# Designing a minibinder for Mytilus D-dopachrome decarboxylase

Target, D-dopachrome decarboxylase from Mytilus: MQIRNVFLDCSDKRCKIICNIEKFNFQIMPRIFIHTSLKDTDLQDDFEDKVAQKISEVLEYPLELVYINVSTGNRMINNGRKTPMMFVDIESVNRFNEKVNGDYTKVFIPFFASLLSMPTNRIVVKYYDVKGSDFGVVRQAPEFKHAEYYLALKE

Starting binder: MPEMLEEAEAVLAEVIEKHGKKYPEELEMAKKILEKLKTTKPSKSLNILLQYVLSYLQDLMESDDPEEVKNLIKNLKKAVELMEIIIKRMEQ

Modelled complex:
């Protein structure tokens, strides 16, 4: 399908639906990239699972769709010090802006600090507001799992 | 959520045209849940589940593979059934 022609001739229901798919393409979001000077053995076995649950809860994404990549053993310096630290890049669609990012920081930094027993001033979170059109993917809807997780979510 | 709900309804209409003869009950369940969401209080769980529903509907709209369609319908039904449970709990 040629996207230019869809946008130019988007006058019927099907054409409008195709134009909106980039706005509502959830199958590749959110994406979390963690860089830390901690070693693999410093992280608990369920570290990624706990992070995925927190991200899903806070950003309101299907748990199955949370992508996490953790890079350990990095040579890092910040504020003149090489003591343990972590840098977290979070990509999300329609969740991040200047009005709300501070509120996310108030949740995410204490979460990571507690999980890692790391001082809060050694953790940095960077927010990336992205669009579905930034990604080239072959769509594959996730298997529906985790009914108990959604029943237990706090409002 | 109102914008996502509107999109889900539009995609569902296309899915019903394409797959409604083979899966009328499952797609009717989806139609009813989307209608009910219009008068339901905001919820993290329902917002997340609607994302599952929309994703399955989008893939159903594009799929001609009988095995893929069967699996998508199965997963759609599971998500809708959980939404029904959550909405019922909220109405107590």
């Amino acid at each position: 399908m040629q996207i230019r022609n869809v946008f130019l001739d988007c006058s019927d229901k099907r054409c409008k639906i195709i134009c909106n798919i980039e706005k509502f393409n959830f199958q590749i979001m959110p994406r979390i990239f963690i860089h830390t000077s901690l070693k693999d053995t410093d992280l608990q076995d369920d570290f990624e699972d706990k992070v995925a649950q927190k991200i899903s809860e806070v950003l309101e994404y299907p748990l199955e769709l949370v992508y996490i990549n953790v890079s350990t053993g990095n040579r890092m310096i910040n504020n003149g010090r090489k003591t343990p630290m972590m840098f977290v890049d979070i990509e999300s669609v329609n969740r991040f802006n200047e009005k709300v990012n501070g509120d996310y920081t108030k949740v995410f930094i204490p979460f990571f600090a507690s999980l890692l027993s790391m001082p809060t001033n050694r953790i940095v979170v960077k927010y990336y507001d992205v669009k579905g059109s930034d990604f080239g993917v072959v769509r594959q809807a996730p298997e529906f799992k985790h009914a108990e997780y959604y029943l237990a979510l706090k409002e | 959520m109102p914008e996502m709900l509107e999109e889900a309804e539009a995609v569902l209409a296309e899915v019903i045209e394409k797959h409604g003869k083979k899966y009328p009950e499952e797609l009717e369940m989806a139609k009813k849940i989307l209608e009910k969401l219009k008068t339901t209080k905001p919820s993290k769980s329902l917002n997340i589940l609607l994302q599952y529903v929309l994703s399955y509907l989008q893939d159903l709209m594009e799929s001609d593979d009988p095995e893929e369609v069967k699996n998508l319908i199965k997963n759609l039904k599971k998500a809708v059934e959980l939404m029904e449970i959550i909405i019922k709990r909220m109405e107590q």

All structures and outcomes here are computed predictions, and none has been confirmed by experiment.

## 1. A13T/E62D

Binder A13 in helix 1 grazes target K13, and binder E62 in helix 3 forms a salt bridge with target R14. What does A13T/E62D do?

Predicted affinity is about the same, so the start remains the running best. T13 makes no lasting contact, while D62 pairs with target R4, R14 and R139. These extra salt bridges bring no net benefit, perhaps because water competes for the charges.

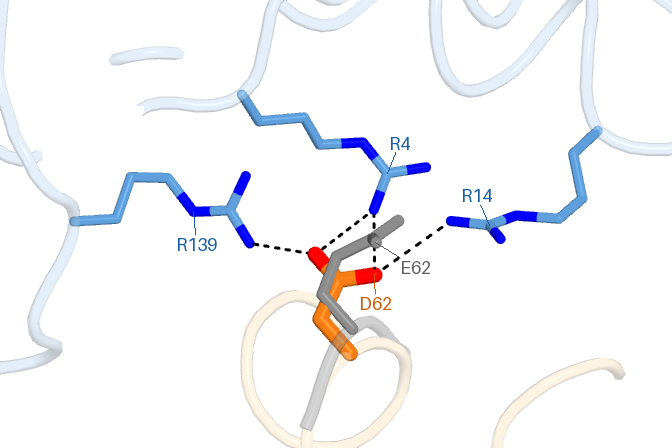
E62D beside target R4, R14 and R139, with the old side chain gray, the new one orange and target residues blue. Here and below, any dashes link polar atoms that lie close in one sampled model; the discussion ignores those that don't recur across predictions.

## 2. E14F

Binder E14 in helix 1 brushes target K13, R14 and I17. How does an aromatic ring fare here?

The replacement leaves predicted affinity essentially unchanged and is not kept. F14 finds no stable partner, so its ring probably buries little target surface.

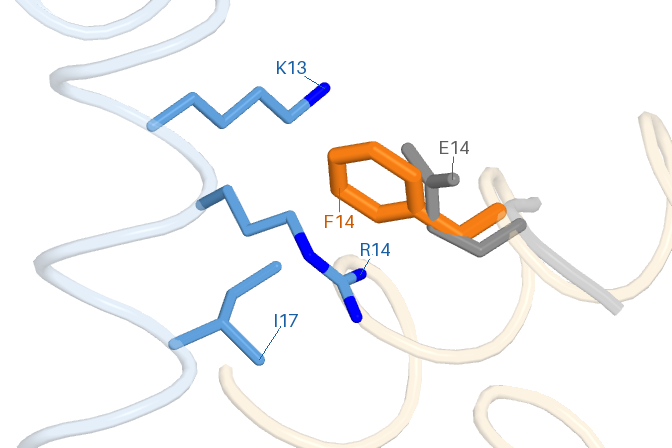
E14F with target K13, R14 and I17.

## 3. S43I

Binder S43, in the loop before helix 3, hydrogen-bonds to target E155. What happens with isoleucine, which has no hydroxyl?

Predicted affinity is higher, and S43I becomes the running best. I43 rests against target E155, although binder K44 stops packing there and binder S45 loses its hydrogen bond to the backbone of target Y150. The branched side chain may seat the loop better against the target's tail.

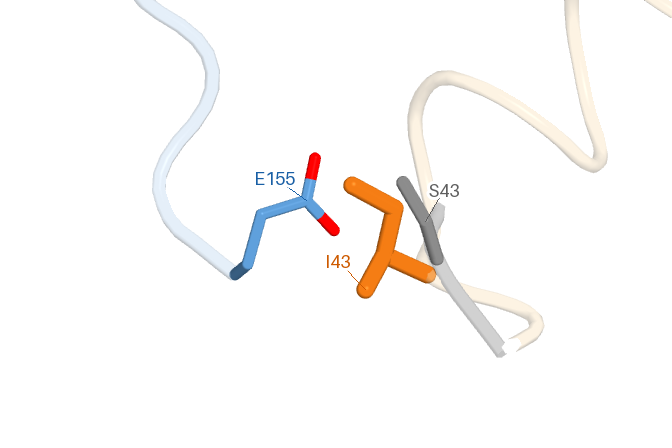
S43I next to target E155.

## 4. S55M

Binder S55 in helix 3 hydrogen-bonds to target Q27. What does a long, nonpolar methionine change?

Predicted affinity hardly moves, and the running best keeps S55. M55 lies against target F26, Q27, L65 and P142, but binder Y52 and Y56 stop packing against P142. The gains and losses plausibly cancel.

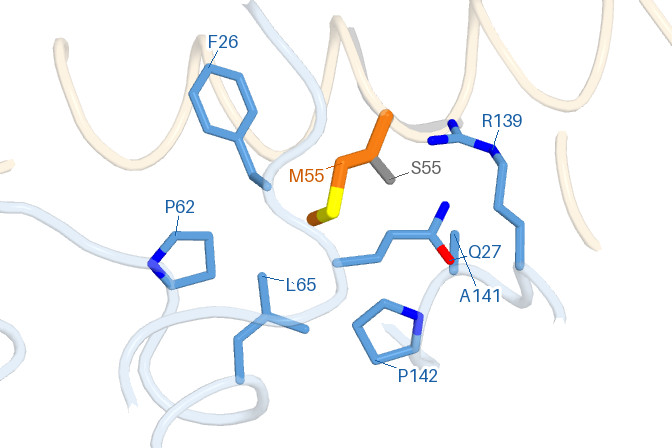
S55M among target F26, Q27, P62, L65, R139, A141 and P142.

## 5. I43S/Y52K

Binder I43 touches target E155. Binder Y52 in helix 3 packs against target P62, P142, F144 and Y150 and hydrogen-bonds to E64 and Y150. How does I43S/Y52K compare?

Predicted affinity is far lower, and the variant is dropped. The binder cannot be placed reliably. I43S only restores the starting residue, so the rest of the damage probably comes from putting a charge in the tyrosine's largely nonpolar site.

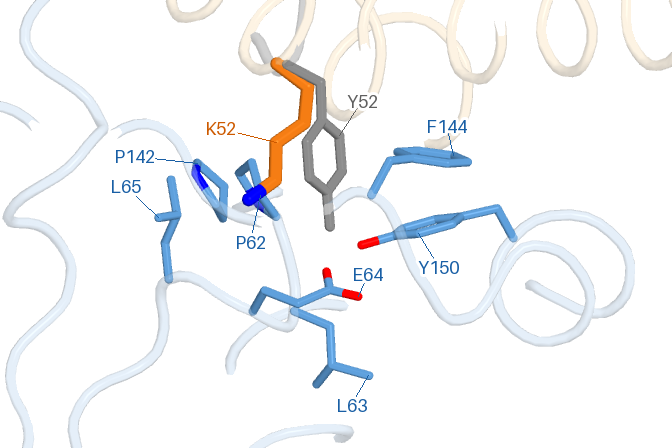
Y52K laid onto the earlier design's pose, with target P62, L63, E64, L65, P142, F144 and Y150.

## 6. Y56K/L82E

Binder Y56 in helix 3 lies against target A141 and P142 and hydrogen-bonds to the backbone of P142 and F144. Binder L82 in helix 4 touches target F144, A147, Y150 and L151. What if both become charged?

The pair gives much lower predicted affinity and is discarded. No dependable binding arrangement emerges. Burying charges against this nonpolar surface is probably costly, though the two effects cannot be separated.

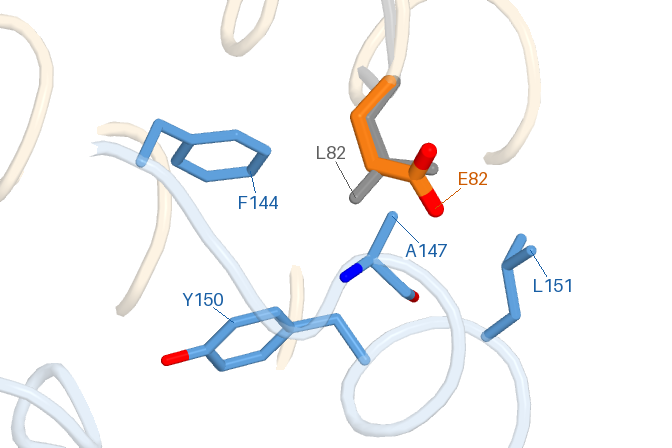
L82E laid onto the earlier design's pose, with target F144, A147, Y150 and L151.

## 7. Q51I

Binder Q51 in helix 3 contacts target F26 and P62 and hydrogen-bonds to the backbone of E60. What does isoleucine do in its place?

Predicted affinity stays level, so Q51 remains. I51 gives up the hydrogen bond and touches target F26, Y61 and P62, apparently an even trade of polar bonding for packing.

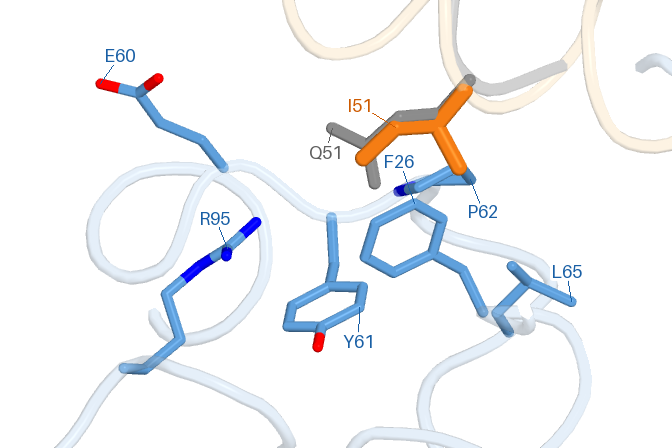
Q51I with target F26, E60, Y61, P62, L65 and R95.

## 8. R89E

Binder R89 in helix 4 only skims target L151. Does reversing its charge matter?

Predicted affinity is lower, and arginine stays. E89 also skims L151, but binder K44 and S45 lose their hydrogen bonds to target E155. The effect may therefore be indirect, through a looser hold on the target's tail.

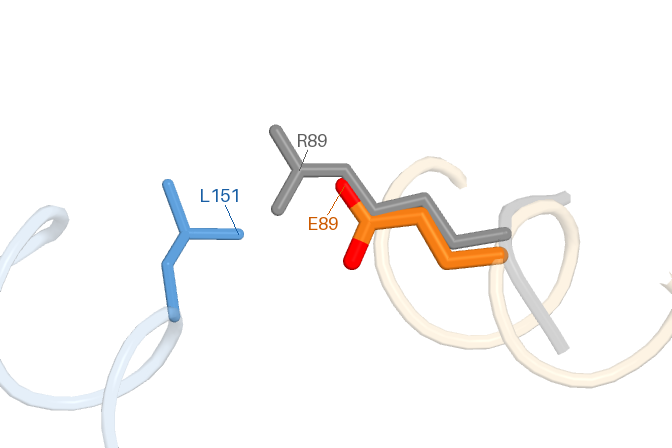
R89E near target L151.

## 9. L82V

Binder L82 sits against target F144, A147, Y150 and L151. What comes of shortening it to valine?

This variant has higher predicted affinity, making S43I/L82V the running best. V82 keeps all those partners except Y150. Binder I85 now packs against target L151, and binder R89 hydrogen-bonds to that residue's backbone. A smaller nonpolar side chain may let helix 4 settle closer.

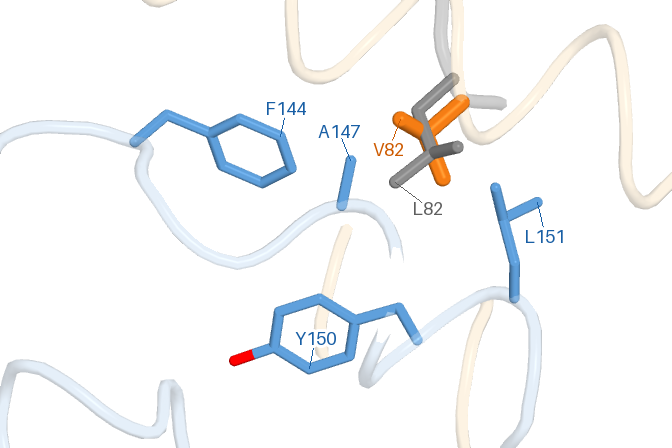
L82V with target F144, A147, Y150 and L151.

## 10. A79L

Binder A79 in helix 4 touches target F144 with its methyl group. How does the larger leucine fare?

Predicted affinity is far lower, so alanine is retained. L79 still meets F144, but the binder shifts, and its E3, M4 and E7 lose interactions with target K23, F26 and N20, respectively. Leucine seems too bulky for the space.

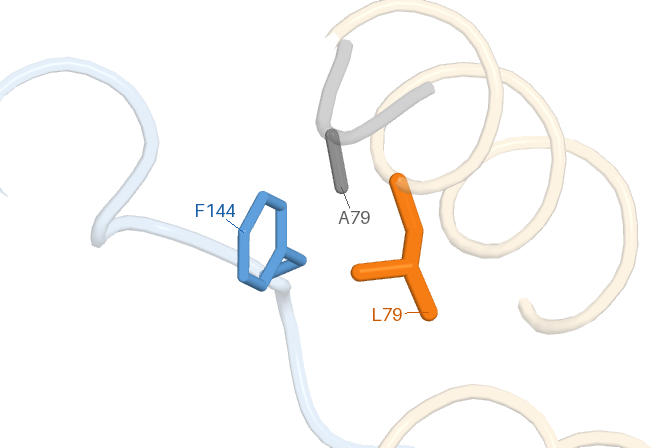
A79L against target F144.

## 11. Y52V/N71K

Binder Y52 nestles among target P62, E64, P142, F144 and Y150, hydrogen-bonding to E64, Y150 and the L63 backbone. Binder N71 in helix 4 hydrogen-bonds to target E143. What follows from Y52V/N71K?

The result is much lower predicted affinity, and neither replacement is kept. The binder's position becomes uncertain. Valine lacks the tyrosine's reach and hydroxyl, a plausible cause, but N71K may contribute too.

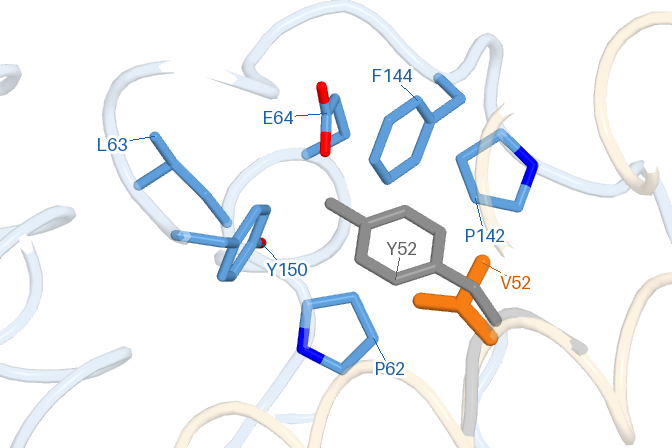
Y52V laid onto the earlier design's pose, with target P62, L63, E64, P142, F144 and Y150.

## 12. V82E

Binder V82 contacts target F144, A147 and L151. What does glutamate do here on its own?

Predicted affinity ends up far lower, and valine stays. E82 touches the same residues, while binder Y52 and D59 lose hydrogen bonds to target L63 and Q27, respectively. The carboxylate probably sheds water without finding a compensating partner.

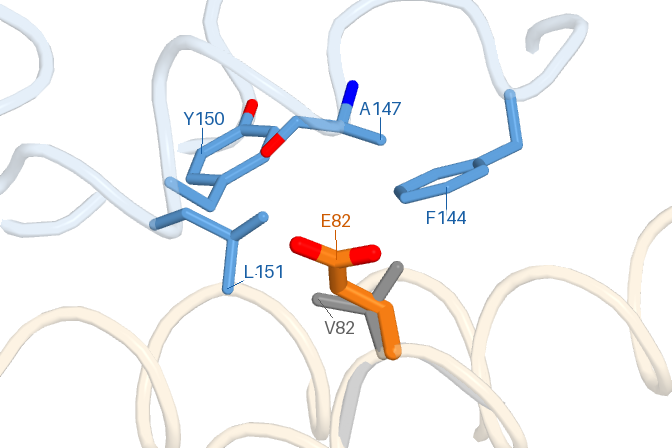
V82E with target F144, A147, Y150 and L151.

## 13. L49K

Binder L49 in helix 3 leans on target F144 and Y150. How does lysine do beside these rings?

With lysine, predicted affinity is much lower, so the running best stands. No trustworthy model of the complex results. The two rings likely need a nonpolar neighbor, and a buried charge would suit them poorly.

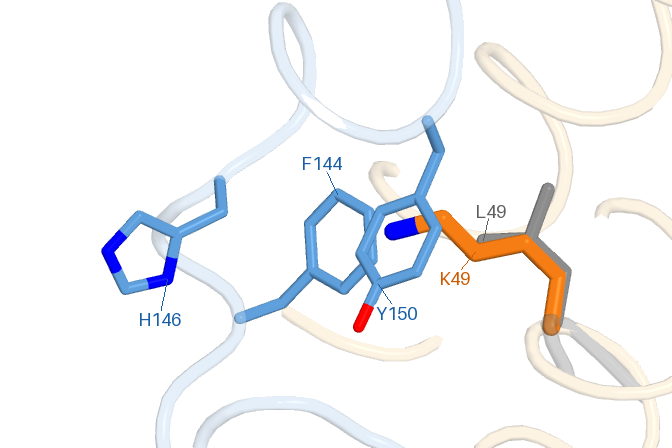
L49K laid onto the earlier design's pose, with target F144, H146 and Y150.

## 14. E7A/Q51P

Binder E7 in helix 1 touches target N20 and F24, hydrogen-bonding to N20. Binder Q51 meets target F26 and P62 and bonds to the E60 backbone. What is the effect of E7A/Q51P?

Predicted affinity is lower, and the pair is set aside. A7 still touches target F24, and P51 touches target F26 and P62, but both hydrogen bonds vanish. Proline may also strain helix 3, although either replacement could be responsible.

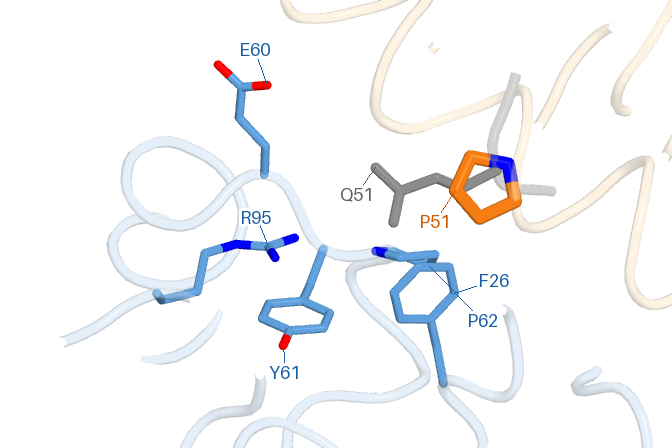
Q51P with target F26, E60, Y61, P62 and R95.

## 15. R89L

Binder R89 now hydrogen-bonds to the backbone of target L151. What if leucine takes its place?

Lower predicted affinity follows, and R89 is kept. L89 has no persistent contact, and binder K44 and S45 lose backbone hydrogen bonds to target E155. Since R89E also breaks these bonds, arginine appears to help position the target's tail.

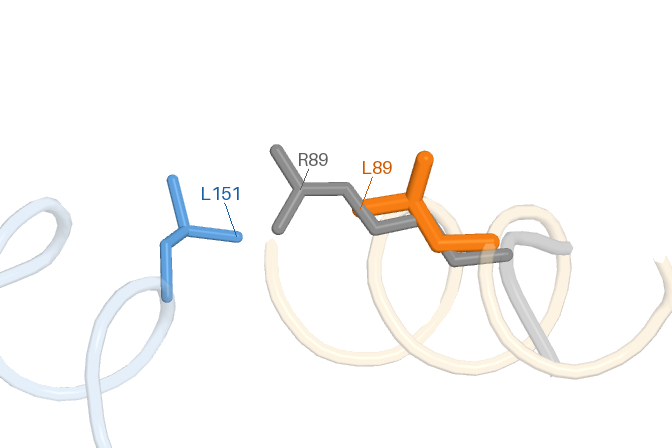
R89L near target L151.

## 16. Q51Y/S55M

Binder Q51 contacts target F26, P62 and the E60 backbone, while binder S55 now only grazes target F26, Q27, R139 and A141. What happens when both grow larger?

Predicted affinity is higher, and both replacements join the running best. Y51 hydrogen-bonds to the backbone of target F26 and packs against Y61, P62 and L65. Binder M55 reaches target Q27, P62, L65 and P142. Together they may fill the space around P62 and L65. S55M alone is neutral in an earlier background and Q51Y is never tested alone, so the gain could reflect the tyrosine or the combination.

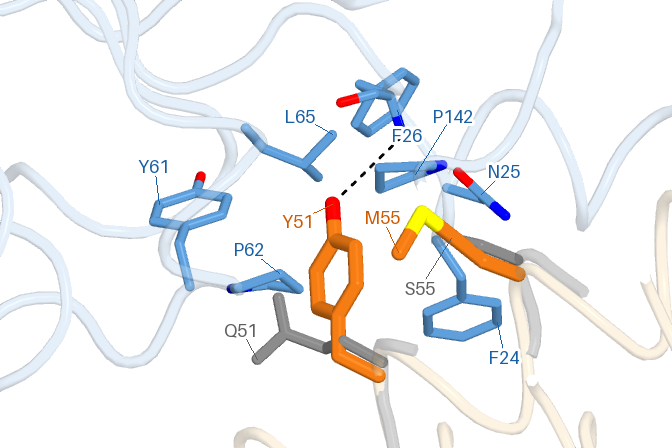
Q51Y/S55M with target F24, N25, F26, Y61, P62, L65 and P142.

## 17. A79V

Binder A79 still rests on target F144. How does valine compare?

Predicted affinity is about unchanged, and alanine stays. V79 keeps the F144 contact, while binder M55 loses touch with target P62. The site seems to tolerate this modest growth, unlike leucine, without rewarding it.

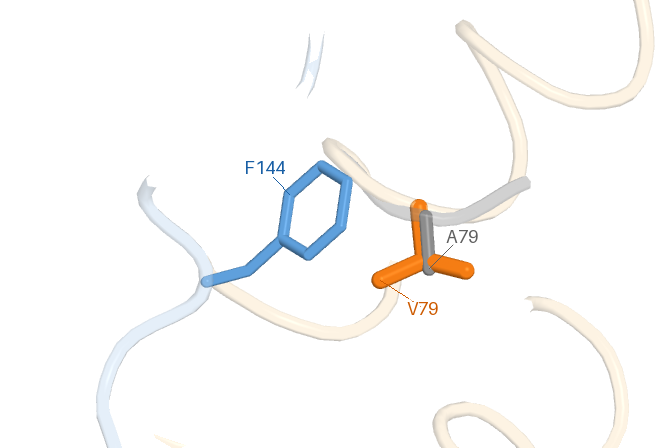
A79V against target F144.

## What this target wants from a binder

The best design overall is S43I/Q51Y/S55M/L82V, with a confidently modelled interface and far higher predicted affinity than the start.

Its sequence: MPEMLEEAEAVLAEVIEKHGKKYPEELEMAKKILEKLKTTKPIKSLNILLYYVLMYLQDLMESDDPEEVKNLIKNLKKAVEVMEIIIKRMEQ

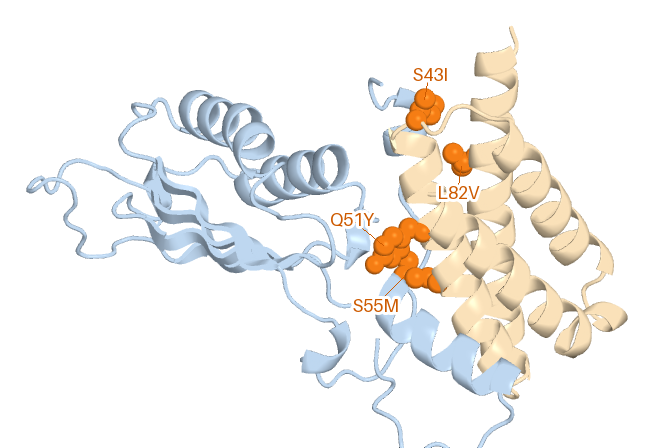
The final complex, with the target pale blue, the binder pale orange and side chains that differ from the start as orange spheres.

The predictions favor a nonpolar and aromatic core on binder helix 3. There, L49, Y52 and Y56 surround target F144, the first two also meet Y150, and the tyrosines add hydrogen bonds. Binder Y51 and M55, favored as a pair, extend this core over target P62 and L65.

On binder helix 4, size matters: the predictions favor alanine or valine at 79, and valine over leucine at 82. Near the target's tail, they favor binder I43 against target E155 and binder R89 bonded to the backbone of target L151.

They argue against lysine at binder position 49, glutamate at 82, leucine at 79, and glutamate or leucine at 89. Replacing Y52 or Y56, or placing proline at 51, also looks risky, although that evidence comes only from paired replacements. Extra salt bridges or nonpolar contacts do not by themselves ensure higher predicted affinity.